# Varying a nanobody against a Bacteroidota single-stranded DNA-binding protein

The starting design was a 122-residue nanobody modelled against a single-stranded DNA-binding protein from Bacteroidota, possibly just one domain of it. All structures and binding effects here were computed, not measured.

Target: MKIAVEKGQDKAFLPDGRHTVTITHIDEGTSEYKGVPFFAARFENEDGFVNQRFYLSPGGMPIIIALCEAVGIEPKEGQDIDTKQLIGKEVSVEVGDYTYNNPEDGNERTLKQASNFESPVD

Starting nanobody: DVQLVESGGGLVQAGGSLRLSCAASGFTFSEAVMYWGRQAPGKGREWVSGINGAGGDTAYASSVKGRFTISRDNAKNTLYLQMNNLKPEDTALYYCARFEWPRESGDFRVYWGQGTQVTVSS

The predicted pose of the binder on its target:
């Protein structure tokens, strides 16, 4: 048995700053503590990747709408939006480190986040 | 069939107040995250406010925070937006929207009402 990781290694995290990326994967789930539905998108280019959750919550909708508009998908009345339609779309994202304290034990945890979604062609 | 019907718009002087209503039918209203949006003439859609099914989690756009209050009455299947200290820049078509995860799958659906016009004169 060989344990080869040279082609199975994930890309590095994108450095901080603005990047043009492609959405390459979508997963769905519910949050572990409050059961809030979300989808998670993987954004990547040749330089790296970032993952971001998008929650179906009062504060999450404008972020989801902004992502949809940035990739050229306009939500329409009565129309289902399949989140898998996002796969293959290009978008400009801001990548940054965000640090928070775990409320259970007060330990710091740092996450890479994607925000400020824009069309890649301004 | 999902229906969202807004009412309560009208012409009001700057500094005045209006209360918008959105009558909802065709879904389990008490479980739905609900939103208000608006569209001014010649501008894109702007998210205004959101509220979770139970009503305890709310969010507001910075442009309306402190002036607008979202609420819901689940017994009446009605969403509300109390708008105080209205300004000419609040002039827009106001619509309620439903963003919901319709099943256990990754699809979500967006529904908009047709809207109610709010015009704020100076």
């Amino acid at each position: 048995m060989k344990i080869a990781v040279e082609k199975g290694q994930d890309k590095a995290f994108l450095p901080d700053g603005r990047h043009t990326v492609t959405i390459t994967h979508i997963d769905e789930g519910t949050s572990e503590y409050k059961g809030v539905p979300f989808f998670a998108a993987r954004f990547e280019n040749e330089d790296g990747f970032v993952n971001q959750r998008f929650y179906l919550s009062p504060g999450g909708m404008p972020i989801i709408i902004a992502l949809c508009e940035a990739v050229g998908i306009e939500p329409k009345e009565g129309q289902d939006i399949d989140t898998k339609q996002l796969i293959g779309k290009e978008v400009s994202v801001e990548v940054g480190d965000y640090t928070y304290n775990n409320p259970e034990d007060g330990n710091e945890r740092t996450l890479k986040q994607a925000s400020n979604f824009e069309s890649p062609v301004d | 069939d999902v229906q969202l019907v807004e009412s309560g718009g009208g012409l009001v002087q700057a500094g005045g107040s209006l209360r918008l209503s959105c009558a909802a039918s065709g879904f389990t209203f008490s479980e739905a995250v609900m939103y208000w949006g608006r569209q001014a003439p010649g501008k894109g859609r702007e998210w205004v406010s959101g509220i979770n099914g139970a009503g305890g989690d709310t969010a507001y756009a910075s442009s309306v925070k402190g002036r607008f209050t979202i609420s819901r009455d689940n017994a009446k299947n009605t969403l509300y937006l109390q708008m105080n200290n209205l300004k000419p820049e609040d002039t827009a078509l106001y619509y309620c929207a439903r963003f919901e995860w319709p099943r256990e799958s990754g699809d979500f659906r967006v529904y908009w009402g047709q809207g109610t016009q709010v015009t704020v004169s100076s």

Numbering runs sequentially along each chain rather than by an antibody scheme. The binder's CDR1 and CDR2 gathered around target P58. Its CDR3 laid aromatic side chains against target L56, M61 and I64, then followed the target's G78 to T83 stretch through backbone hydrogen bonds. Each variant was made from the parent, meaning the best design up to that point.

## W101M

Binder W101, in CDR3, lay against target E28, P37, F38, F39 and L56. In predicted binding, W101M was on par with the parent and was not kept. Methionine touched only target L56, while binder F108 gained target C68, suggesting that the broad indole was dispensable.

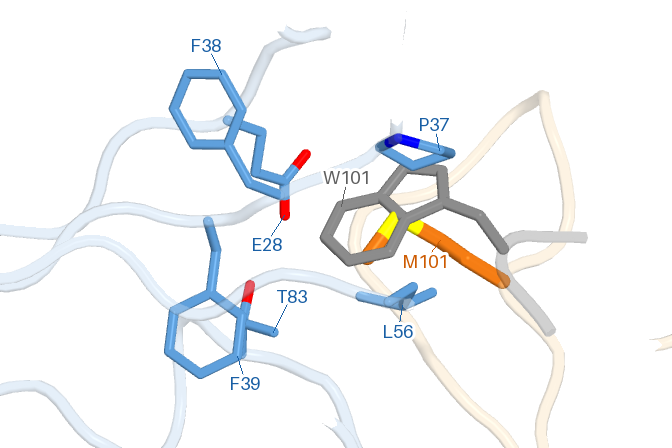
W101M near target P37, F39 and L56, with the old side chain gray, the new one orange and target residues blue. Throughout, dashed lines are the polar contacts of just the one model drawn; the text goes by what most predictions agree on, which may be fewer bonds.

## D57F

Binder D57, in CDR2, rested on target P58. The D57F variant was predicted to bind far less tightly than the parent. It could not be placed reliably, so a poor fit for the bulky ring is only a guess.

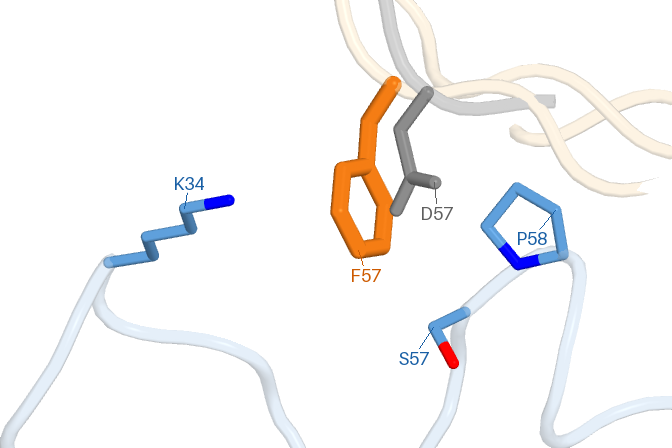
D57F beside target K34, S57 and P58.

## G106N

The backbone of binder G106, in CDR3, hydrogen-bonded to target T83. The computed verdict on G106N was that it destabilized binding. No dependable pose emerged; the loop may need glycine's small size or backbone freedom.

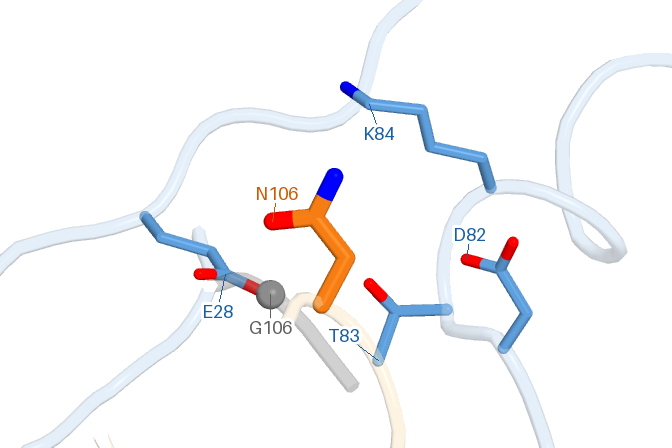
G106N near target E28, D82 and T83.

## Y35K

Binder Y35, in CDR1, touched target P58 and M61 and hydrogen-bonded to the S57 backbone. Replacing it with lysine brought a large decline in predicted binding. The pose was uncertain, but a flexible, charged chain plausibly suits this nonpolar patch less than a ring does.

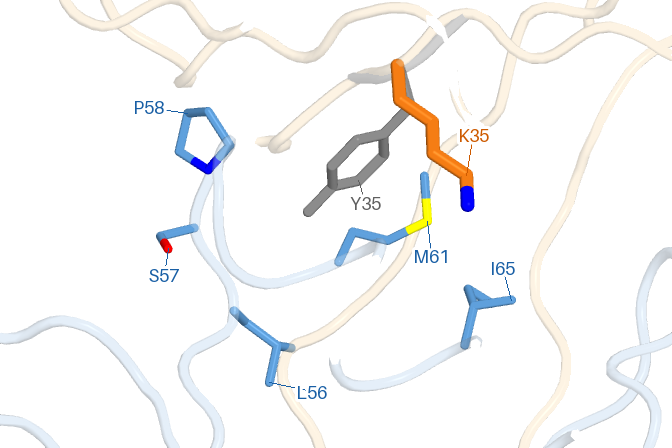
Y35K laid onto the parent's pose, near target S57, P58 and M61.

## F108N

Binder F108, in CDR3, nestled among target I64, I81 and T83, with a backbone hydrogen bond to I81. Once F108N was made, the modelled interaction was severely undermined. No trustworthy placement remained, perhaps because a small amide cannot fill a hydrophobic site.

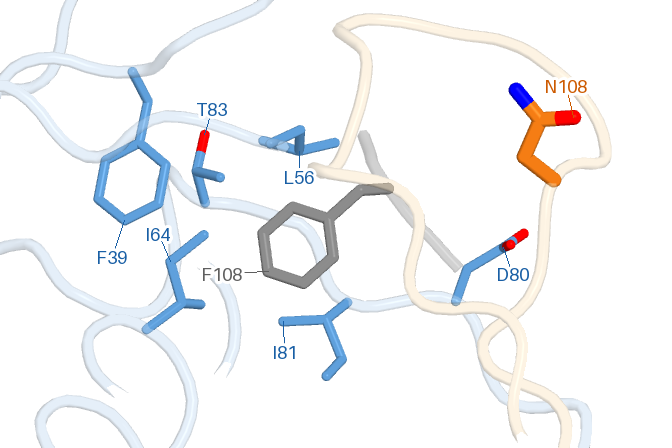
F108N laid onto the parent's pose, near target I64, I81 and T83.

## Y35F

Y35F removed the hydroxyl from the binder tyrosine that touched target P58 and M61 and bonded to S57. Predicted binding matched the parent's, and tyrosine stayed. Phenylalanine met target M61 and I65 without the hydrogen bond, while binder G106 gained one to target E28. The ring apparently mattered more than the hydroxyl.

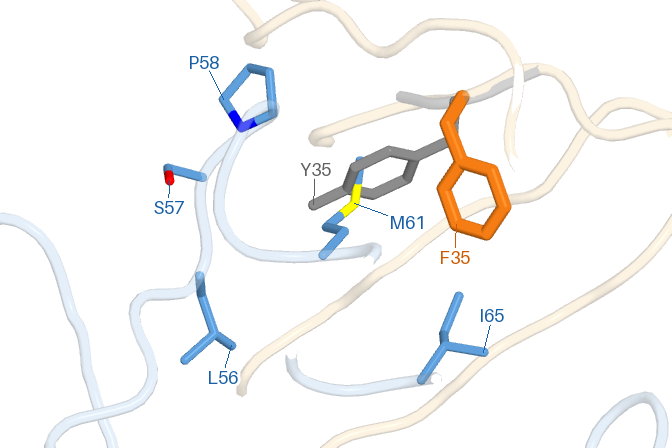
Y35F beside target S57, M61 and I65.

## P102R

Binder P102, in CDR3, had no consistent contact with the target. The P102R variant was expected to bind more tightly and became the parent. Arginine formed a salt bridge with target D80, binder G106 paired backbones with target T83, and binder Y111 reached target E77. Both charge pairing and release of proline's constraint may have helped.

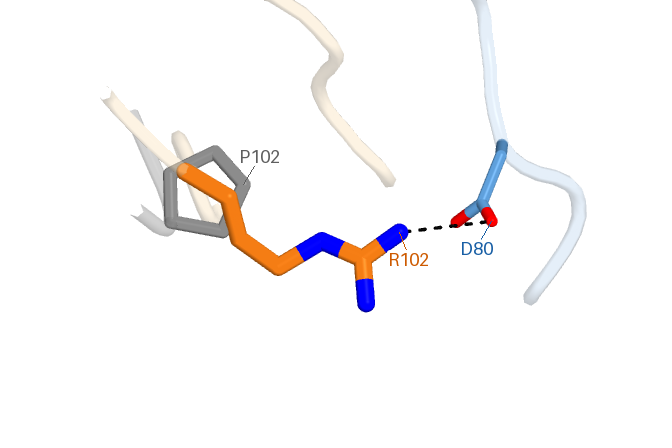
P102R with target D80.

## F108H

Binder F108 now contacted target C68 as well as I64, I81 and T83. Its replacement by histidine was computed to be strongly destabilizing for binding. The pose was unresolved, but a smaller, more polar ring seemed a poor substitute among these mostly nonpolar neighbours.

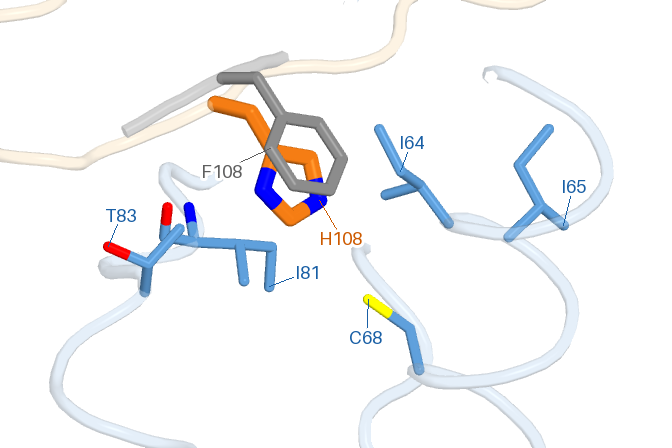
F108H among target I64, C68 and I81.

## W101Y

In this parent, binder W101 touched target P37 and L56. Changing it to tyrosine left predicted binding about the same, so tryptophan remained. Tyrosine kept the L56 contact and hydrogen-bonded to target E28, while binder D107 came near the like-charged target D82. Reaching L56, as methionine also had, may be enough.

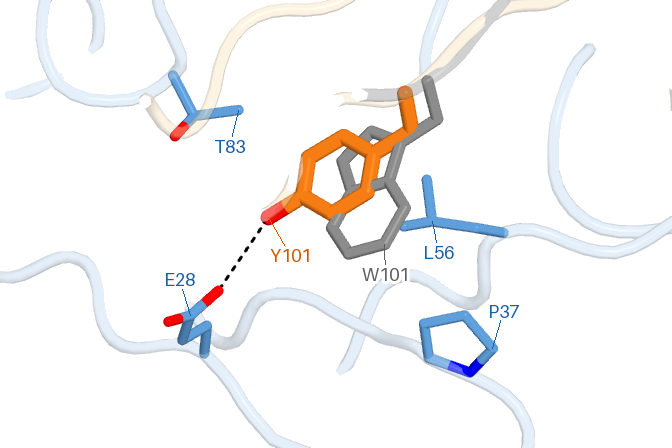
W101Y near target E28, P37 and L56.

## G50S

Binder G50, in CDR2, only grazed target P58. With G50S in place, the predicted interaction was weakened. Serine pressed against P58 and hydrogen-bonded to its backbone, but contacts shifted elsewhere, and binder W112 lost target E77. The added side chain may have nudged the nanobody into a less favorable seat.

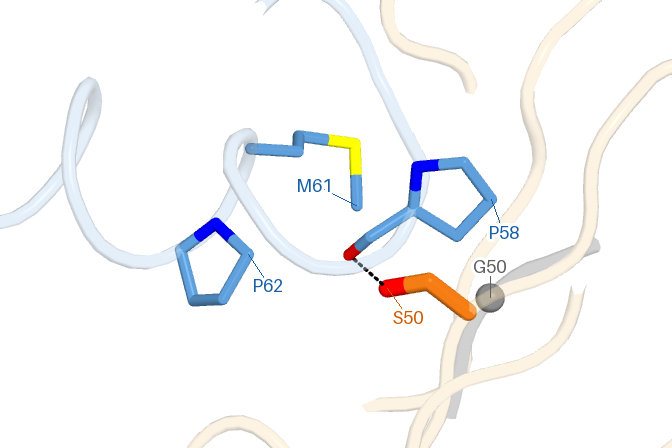
G50S beside target P58, M61 and P62.

## D107T

Binder D107, in CDR3, lay against target D80 and D82, its negative charge close to that of D80. For predicted binding, D107T was superior to the parent and was carried forward with P102R. Threonine kept both neighbours and added target I81. It probably relieved repulsion, and its branched shape may suit an extended backbone.

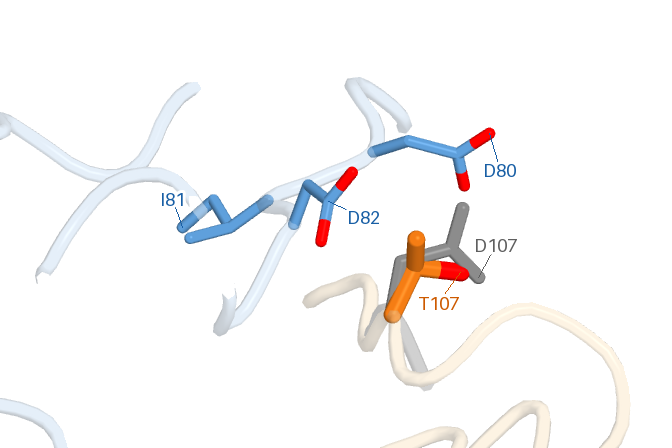
D107T along target D80, I81 and D82.

## F108N with R102 and T107

Binder F108 still sat among target I64, C68, I81 and T83. On this background, the F108N variant was predicted to bind far less tightly than the parent. The backbone bond to I81 survived but the packing vanished, suggesting that backbone pairing alone was insufficient.

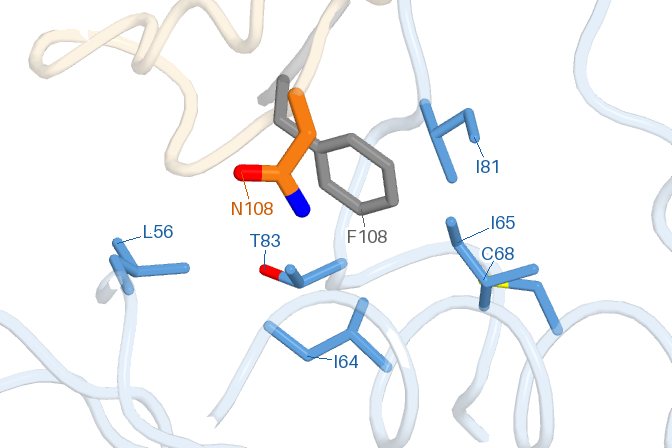
F108N among target I64, C68, I81 and T83.

## V110I

Binder V110, in CDR3, shared a backbone hydrogen bond with target G78. The computed verdict on V110I was neutral, and valine was retained. Isoleucine preserved the bond and reached target I65 and P75, so this position seemed to contribute mainly through its backbone.

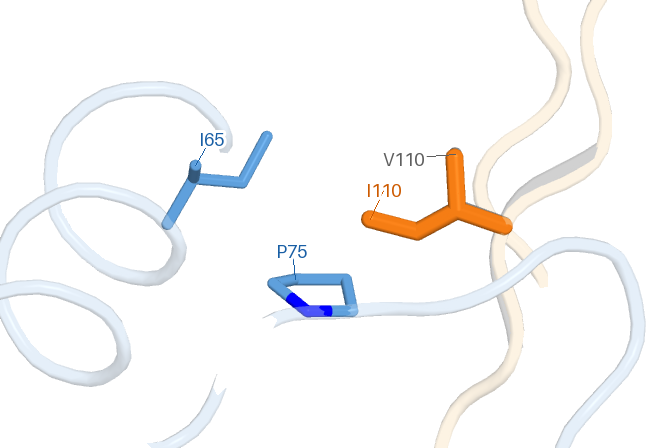
V110I near target I65 and P75.

## F99Y

Binder F99, in CDR3, leaned on target L56, M61 and I64. Replacing it with tyrosine produced a decline in predicted binding. The ring kept M61 and gained target I65 but lost L56 and I64, possibly shifting because its hydroxyl was costly to bury.

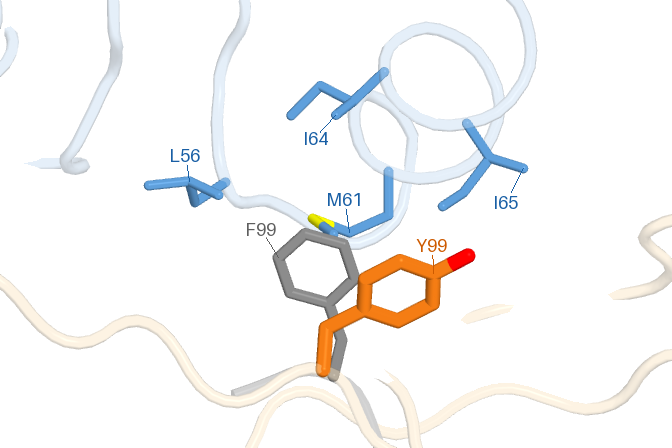
F99Y against target L56, M61, I64 and I65.

## F108L

F108L put an aliphatic chain where the binder's ring met target I64, C68, I81 and T83. Once it was made, the modelled interaction was undermined. Leucine kept the I81 backbone bond but otherwise touched only target M61, and binder F99, W101 and Y111 also lost contacts. The site appeared to need phenylalanine's size and shape as well as its hydrophobicity.

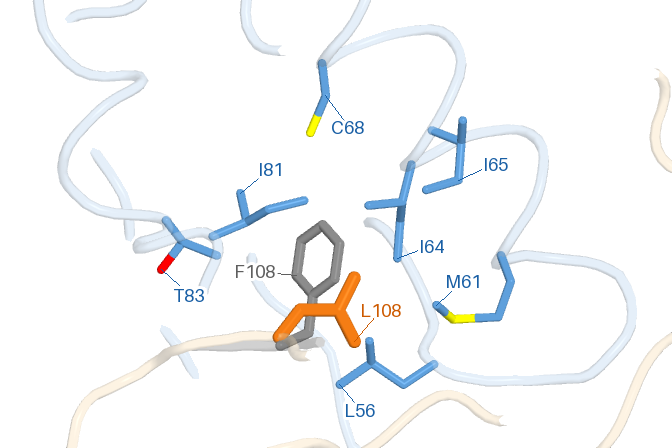
F108L among target M61, I64, C68 and I81.

## I51W

Binder I51, in CDR2, made only glancing contact with target P58. I51W left the binder far inferior to the parent in predicted binding. Tryptophan likewise just brushed P58, and binder R45 gained a salt bridge to target E69, so the contacts did not explain the result.

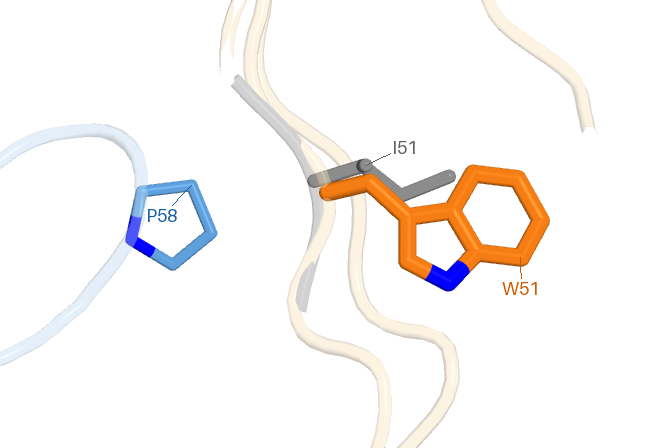
I51W with target P58.

## V33L and R103Q

Binder V33, in CDR1, rested on target P58, while binder R103, in CDR3, skimmed target E28 and T30. The variant combining V33L and R103Q was expected to bind more tightly and became the parent. Leucine spread across target L56, S57, P58 and M61, and binder Y35 gained target I65, whereas glutamine stayed peripheral. Fuller hydrophobic packing is a plausible reason, but neither replacement was tested alone, so neither can take the credit.

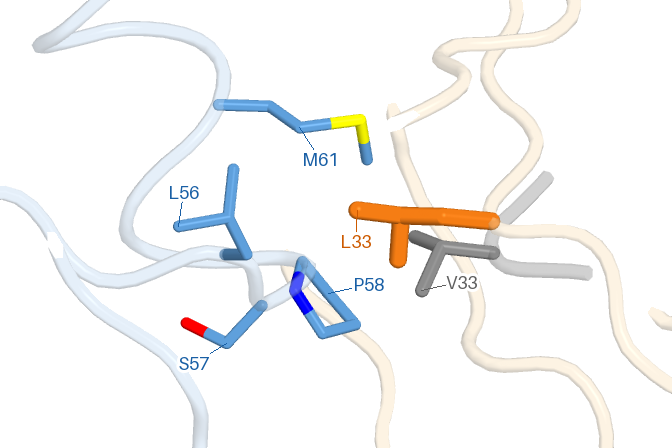
V33L beside target L56, S57, P58 and M61.

## Q103E

Binder Q103 lightly touched target E28, G29, T30 and P37. Changing it to glutamate made no appreciable difference to predicted binding, and glutamine stayed. Glutamate hardly met E28 and T30, probably sitting too far out for its charge to matter.

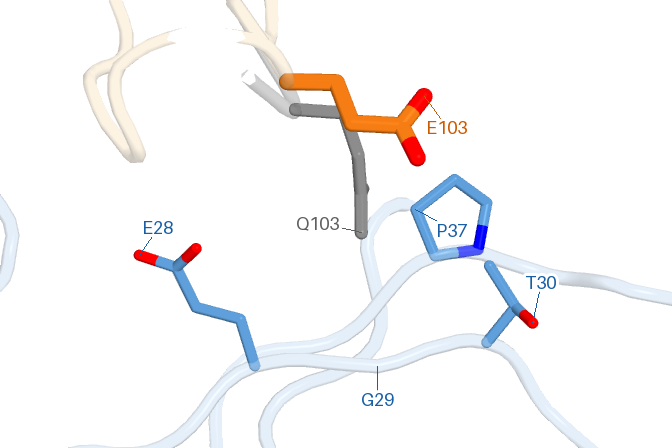
Q103E near target E28, G29, T30 and P37.

## The resulting design and the target's preferences

The best design carried V33L, P102R, R103Q and D107T. Its predicted binding was far better than that of the start, and its interface was modelled with confidence.

Final nanobody: DVQLVESGGGLVQAGGSLRLSCAASGFTFSEALMYWGRQAPGKGREWVSGINGAGGDTAYASSVKGRFTISRDNAKNTLYLQMNNLKPEDTALYYCARFEWRQESGTFRVYWGQGTQVTVSS

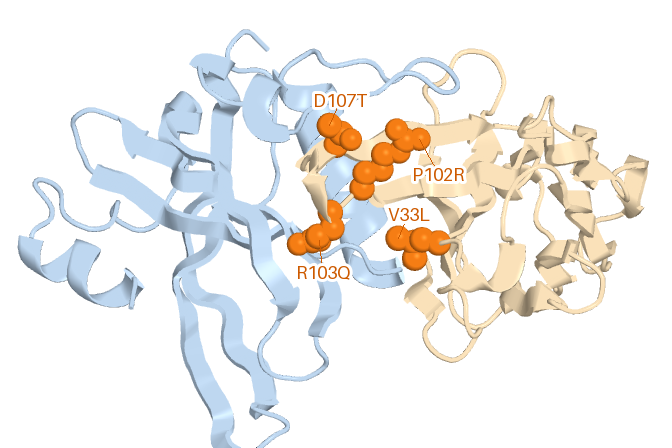
The whole final complex, with the target pale blue, the binder pale orange and side chains that differ from the start as orange spheres.

The predictions favor a binder that covers the target's hydrophobic surface at L56, M61, I64, I65, C68 and I81. That means phenylalanine at binder positions 108 and 99, and tyrosine or phenylalanine at 35. Leucine at 33 was favored together with glutamine at 103, while 101 accepted tryptophan, tyrosine or methionine.

Along the target's acidic G78 to T83 stretch, they favor backbone pairing through binder positions 106, 108 and 110, with glycine at 106 and neutral threonine rather than aspartate at 107. Arginine suited binder position 102, although in the final model it was binder R109 that bridged to target D80. The replacements to avoid in the binder are smaller or polar residues at 108, tyrosine at 99, lysine at 35, and added bulk at 50, 51 or 57, near target P58.